Designing a minibinder for a PadR transcription regulator domain

The target is the transcription regulator PadR N-terminal domain-containing protein.

Target sequence: MYHRRQRINNESERPGQVFHVPTLRGVVPTAVLSLIKDKPAHGGEIFQSLQDKFGLEVARPVIYMLLRRLERHGLMVSTWDIQESGPARRKYTITEDGLEHLNDGLESLKKASKAINILIGEKKA

Starting binder sequence: MSYSENMTEEELLEEIKEIAREAAEHSEGINESDFNLLTKAFEEDGYEPIDLVDAFFDYLMDQAGHEVMPDILKRIEELDAIAQKLAQ

In silico complex, binder last:
Amino acid sequence: MYHRRQRINNESERPGQVFHVPTLRGVVPTAVLSLIKDKPAHGGEIFQSLQDKFGLEVARPVIYMLLRRLERHGLMVSTWDIQESGPARRKYTITEDGLEHLNDGLESLKKASKAINILIGEKKA
Amino acid sequence: MSYSENMTEEELLEEIKEIAREAAEHSEGINESDFNLLTKAFEEDGYEPIDLVDAFFDYLMDQAGHEVMPDILKRIEELDAIAQKLAQ
Repeated sequence: MYHRRQRINNESERPGQVFHVPTLRGVVPTAVLSLIKDKPAHGGEIFQSLQDKFGLEVARPVIYMLLRRLERHGLMVSTWDIQESGPARRKYTITEDGLEHLNDGLESLKKASKAINILIGEKKA
Repeated sequence: MSYSENMTEEELLEEIKEIAREAAEHSEGINESDFNLLTKAFEEDGYEPIDLVDAFFDYLMDQAGHEVMPDILKRIEELDAIAQKLAQ
């Protein structure tokens, strides 16, 4: 039985939550899962790739917190990667549940992209 | 150093902020403003206390590595145990 949601019974305390577009809230987690789908990666690498590949600006430590949540939800697993020099770093690998969630997220973003393009009046040159 | 097992989530958050301040004073690889962003995200986005403490540890190790003071690492380990209890 999952108890996390019962502990946070104060959704009225998160301003703007009622009007959030679900697909926008899924962009960063979906991008993270996409980045590790073929190759495991460390948190710092994921942070850098979010900016380099997707132009997504998320504070570095916040990415680490998202990664811990994704693992706690079973979408990825981690092991400590012991390096010859420098600190040990947590390496993340996508799970089968993570791949399924990624595919669902991509499909949702695809639908949102179509609606957004209509809304903003995309014009062809 | 020993923390009360009855530490509240608010007290845990305040201790994380204090440790971050101390760490930033002793390592140039650690940026206190990043912790302000971390705690804001924790409060606004419904993360669990264990997510916060684990992220804080991973961030410190990635940014400062072996330069992180042993006392700070010990305090974080104790807070991890407390955060596990809060997440019940």

Nothing here was measured in a lab: the structures and the outcomes are all computed predictions.

If L38M is made in the starting binder, would you expect a stronger or weaker binder?

Result: Stronger, by prediction. In the binder's second helix, leucine and methionine both rest against target P61 and M65. The flexible methionine may fit this nonpolar patch more comfortably, though the contacts show no difference. This design becomes the parent, the best so far and the base for further mutations.

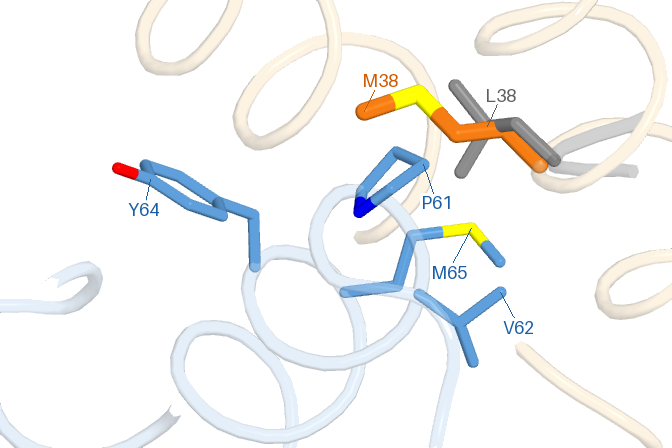
L38M near target P61, V62, Y64 and M65, with the old side chain gray, the new one orange and target residues blue. Here and below, any dashes link polar atoms that lie close in one sampled model; the text follows the consensus of the predictions, so the two can differ.

How does D62Y compare with the parent in predicted affinity?

Result: It falls far short. Binder D62, in the third helix, hydrogen-bonds to target Y64 and forms a salt bridge with target R89. With tyrosine, no reliable binding arrangement emerges. Losing the charge and adding a bulky ring could both be responsible. The parent keeps D62.

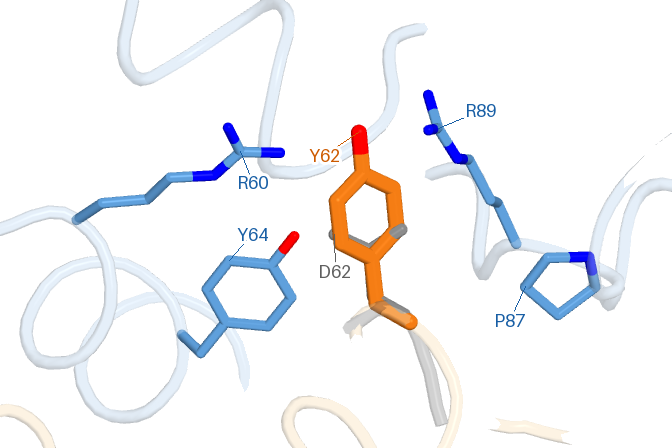
D62Y laid onto the parent's pose, near target R60, Y64, P87 and R89.

Would dropping A55G from consideration mean missing a better binder?

Result: Yes, it is predicted to bind better. The third-helix alanine sits against target Y64 and M65, while glycine only grazes them and R68. Binder D54 also loses its salt bridge to target R68. Glycine usually destabilizes a helix, and these contacts do not explain the gain, though removing the methyl group may ease a tight fit. A55G joins L38M in the parent.

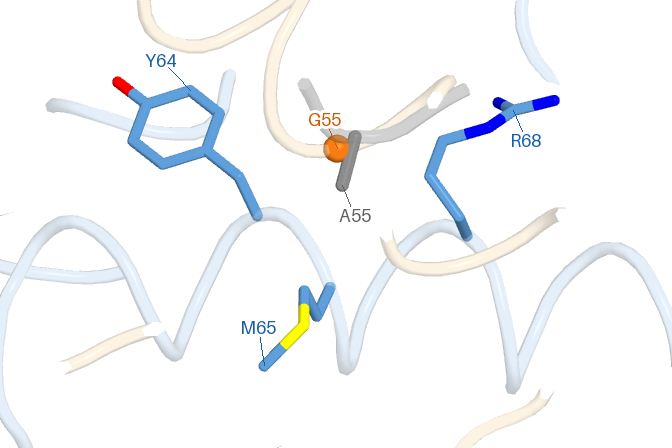
A55G beside target Y64, M65 and R68.

If we swap in Y47L, does the binder hold the target any differently?

Result: Yes, its predicted hold weakens. Binder Y47, in the loop between the second and third helices, lies against target M65, L66 and R69. Leucine trades L66 for target L24, the binder shifts, and the backbone hydrogen bonds linking binder D45 and G46 to R69 disappear. A smaller, branched side chain probably supports this loop less well than a flat ring. Y47 stays.

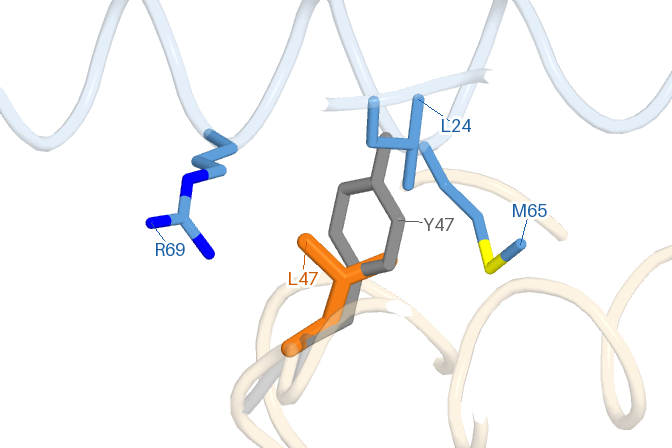
Y47L near target L24, M65 and R69, with the old binder laid onto the new pose.

Would you expect E5S/M38L/E43D to strengthen or weaken binding?

Result: The prediction is stronger binding. Binder position 5, in a loop, has no consistent target contact either way, and second-helix position 43 loses a faint touch on target I8. The restored leucine at 38 now reaches target V62 as well as P61 and M65. Binder D34 and F35 gain contacts with target A59 and P61 respectively, while binder D62 loses its salt bridge to target R89.

Closer packing along the second helix may help, but no single mutation can take the credit, and methionine was favored at 38 earlier. The new parent carries E5S/E43D/A55G relative to the start.

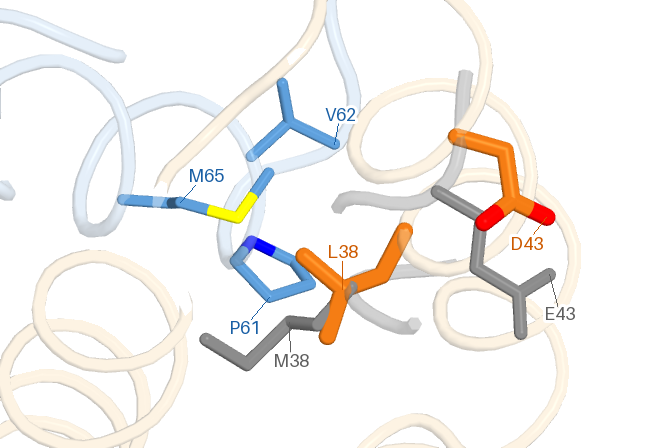
M38L and E43D, shown with target P61, V62 and M65.

Where does I50Y/G55A/Y59A stand against the parent in predicted affinity?

Result: Far below it, with no dependable model of the complex. All three positions are in the third helix. In the parent, I50 brushes target R72, G55 lightly meets target Y64, M65 and R68, and Y59 covers target R60, P61 and Y64. Earlier designs bind with A55 in the models, so removing the broad Y59 ring or enlarging position 50 seems a likelier cause, though neither is tested alone. The parent stands.

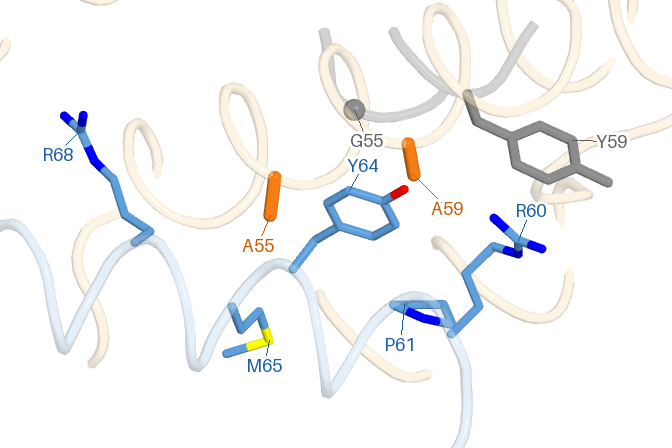
Y59A and G55A near target R60, P61, Y64, M65 and R68.

Would passing over S27L/D45E/Y47F cost us a better binder?

Result: No, predicted binding is about the same. Binder loop position 27 makes no lasting target contact with either residue. At the end of the second helix, E45 keeps the aspartate's salt bridge to target R25 and backbone hydrogen bond to target R69. Binder F47 keeps the tyrosine's partners, and both E45 and F47 also reach target L24. The extra contact brings no evident gain, and the parent is unchanged.

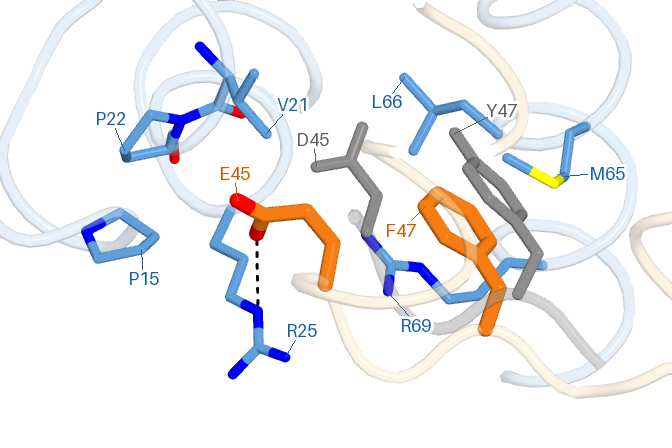
Y47F and D45E among target P15, V21, P22, R25, M65, L66 and R69.

Does Y47F alone change the binder's grip?

Result: Not really, according to the prediction. Phenylalanine still meets target M65, L66 and R69 and adds L24. Binder D45 also reaches target L24, while binder G46 loses its backbone hydrogen bond to R69. Set beside Y47L, this suggests that the ring matters and its hydroxyl is dispensable. The parent retains tyrosine.

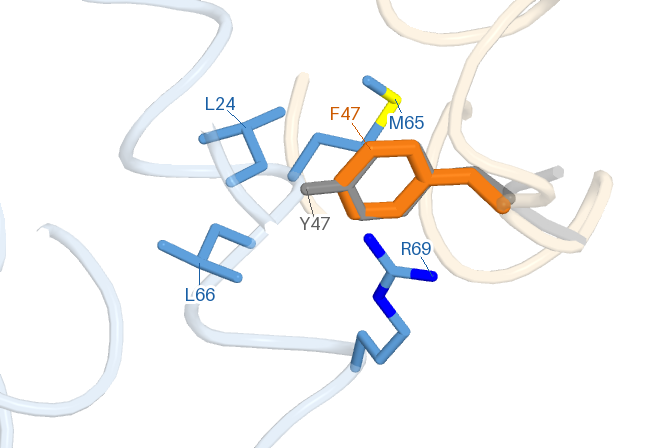
Y47F near target L24, M65, L66 and R69, with the old binder laid onto the new pose.

With D45E alone, would you call the binder stronger or weaker?

Result: Neither; computed binding is comparable. Both acids pair with target R25, and the backbone hydrogen bond to target R69 remains. A flexible arginine can presumably accommodate either length. Binder F57 loses contact with target W80 at no apparent cost. D45 is retained.

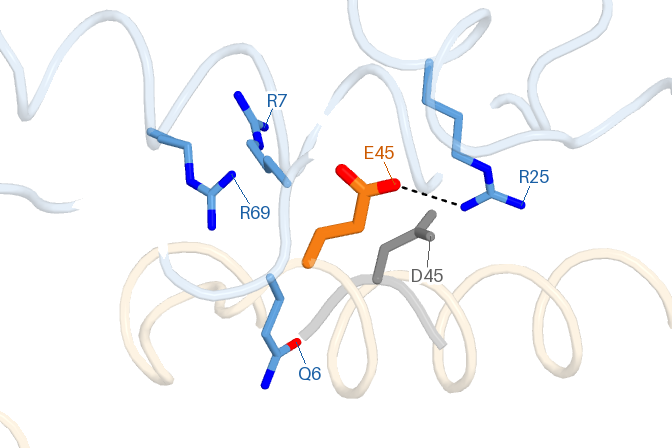
D45E with target Q6, R7, R25 and R69.

How does F42Y measure up to the parent in predicted affinity?

Result: It matches closely. Either ring on the binder's second helix leans on target M65. Aromatic rings suit methionine's nonpolar, sulfur-containing side chain, and the added hydroxyl finds no new partner. The parent keeps F42.

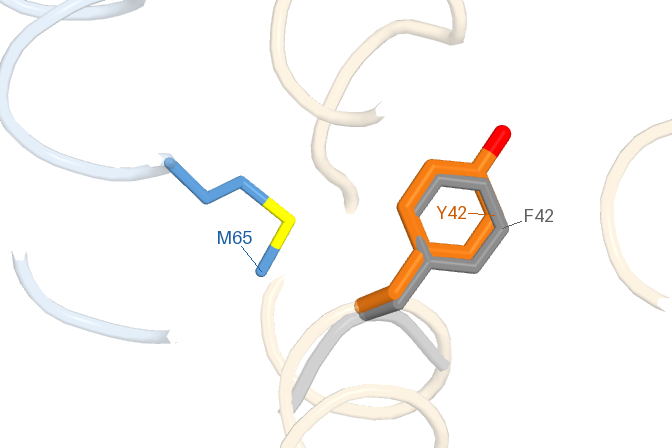
F42Y beside target M65.

If L52M is left out, do we miss a better binder?

Result: No, predicted binding declines. Both side chains reach target M65 from the third helix, but with methionine, binder L37 loses target A59 and binder L38 loses target P61 and V62. The longer side chain may crowd the space around target M65 and disturb the neighboring helix. L52 remains.

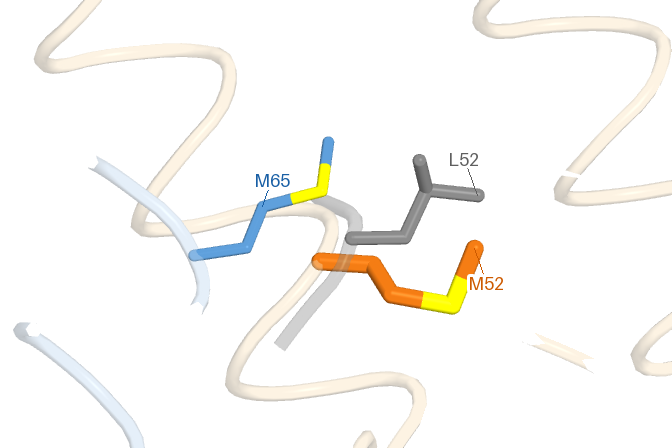
L52M beside target M65.

Does swapping in L38R/D51W/G65M alter the binder's hold?

Result: Yes, the predicted hold is far weaker, and no convincing complex appears. Arginine puts a charge where binder L38 meets nonpolar target P61, V62 and M65. Tryptophan replaces third-helix D51, which lies along target R69 and forms a salt bridge with R72. Binder G65, in a loop, only skims target P87. The first two mutations look chemically unfavorable, but their effects cannot be separated from each other or from the third. None is carried forward.

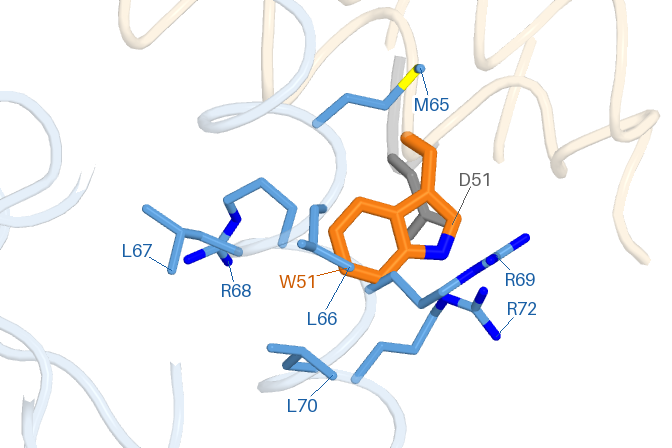
D51W laid onto the parent's pose, near target M65, L66, R68, R69 and R72.

Would you expect M61I to give a stronger or weaker binder?

Result: Neither; the prediction is comparable to the parent's. Binder M61, in the third helix, just reaches P87 in a target loop, and isoleucine settles against it more fully. This contact may be too peripheral to matter much. The parent keeps methionine.

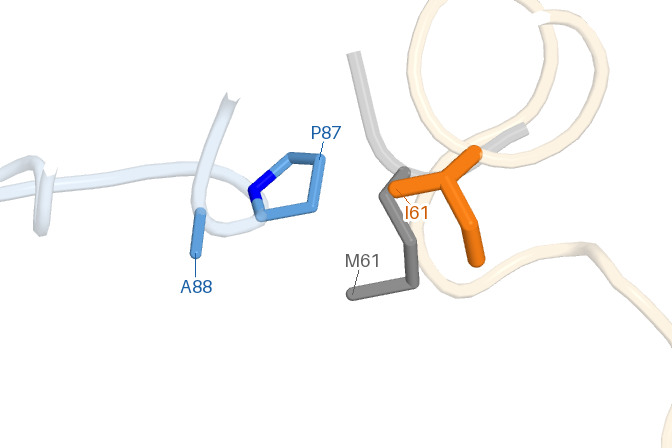
M61I near target P87 and A88.

How does L52V compare with the parent in modelled affinity?

Result: The two are closely matched. Valine still touches target M65, although the binder shifts. Binder Y47 gains target V62, while binder D34 and L37 lose target A59 and binder L38 loses target P61. Similar losses accompany L52M, so they cannot by themselves explain its decline. Position 52 seems to tolerate a shorter side chain better than a longer one. Leucine stays.

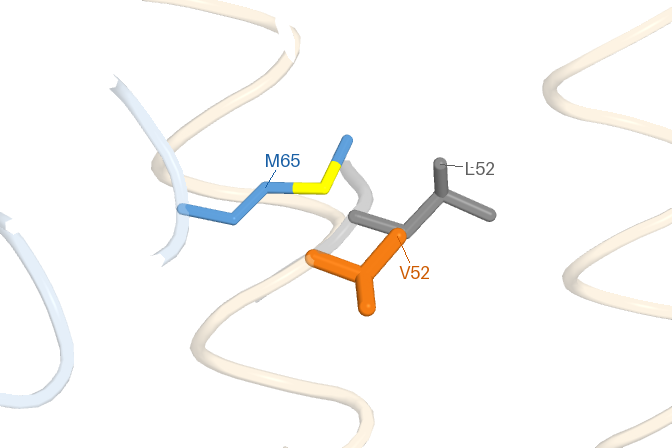
L52V beside target M65.

Would setting Y47W aside mean overlooking a better binder?

Result: No, it is predicted to bind worse. Tryptophan keeps target M65, L66 and R69 as partners, but the binder moves, and its D34, A41 and F42 lose target A59, V62 and M65 respectively. The double ring may be too large to let the second helix seat properly. Y47 is kept.

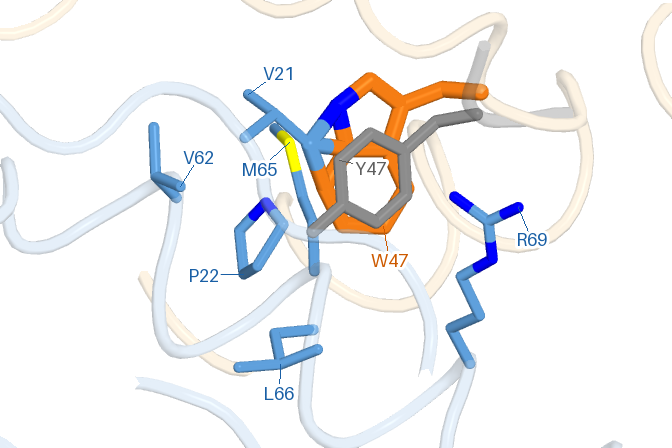
Y47W among target V21, P22, V62, M65, L66 and R69, with the old binder laid onto the new pose.

If we swap in E48A, does the binder hold on any differently?

Result: Not really; predicted binding is as before. The binder's loop glutamate rests against target R72, which alanine hardly reaches. In the parent it is binder D51 that forms the salt bridge with R72, which may explain why E48 is expendable. The mutation is not adopted.

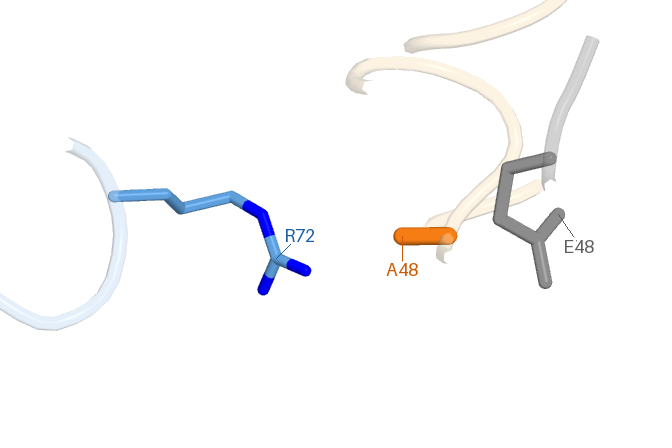
E48A beside target R72.

The best design overall is the parent carrying E5S/E43D/A55G, which is predicted to bind far better than the starting binder.

Final sequence: MSYSSNMTEEELLEEIKEIAREAAEHSEGINESDFNLLTKAFDEDGYEPIDLVDGFFDYLMDQAGHEVMPDILKRIEELDAIAQKLAQ

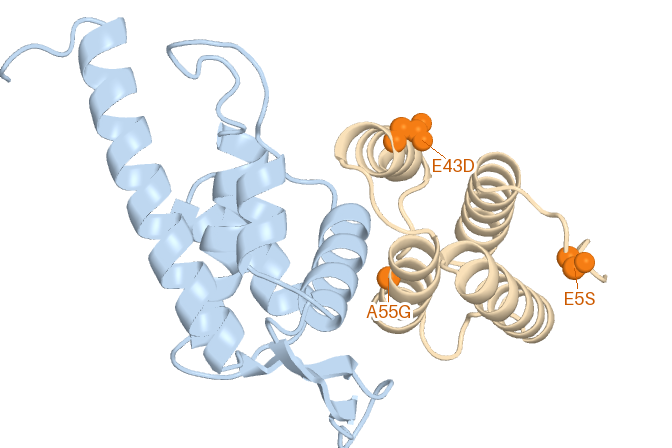
The final complex, with the target pale blue, the binder pale orange and side chains that differ from the start as orange spheres.

What does this target want from a binder? The predictions favor nonpolar packing along the target helix bearing P61, V62, Y64, M65 and L66. Binder L38, F42, Y47 and L52 gather around target M65, while binder Y59 covers target R60, P61 and Y64. Position 38 takes leucine or methionine, 42 and 47 take phenylalanine or tyrosine, and 52 takes leucine or valine. Glycine is favored over alanine at 55.

Around this patch, the models pair binder acids with target arginines: D45 (or glutamate) with R25, D51 with R72 and D58 with R90. Binder D62 hydrogen-bonds to target Y64, and the backbone at binder 45 and 46 engages target R69. Extra contact at binder 61 adds little, and less contact at 48 costs little.

The predictions argue against leucine or tryptophan at binder position 47, methionine at 52 and especially tyrosine at 62. Charge at 38, bulk at 50 or 51 and loss of the ring at 59 also deserve caution, although that evidence comes only from combined mutations.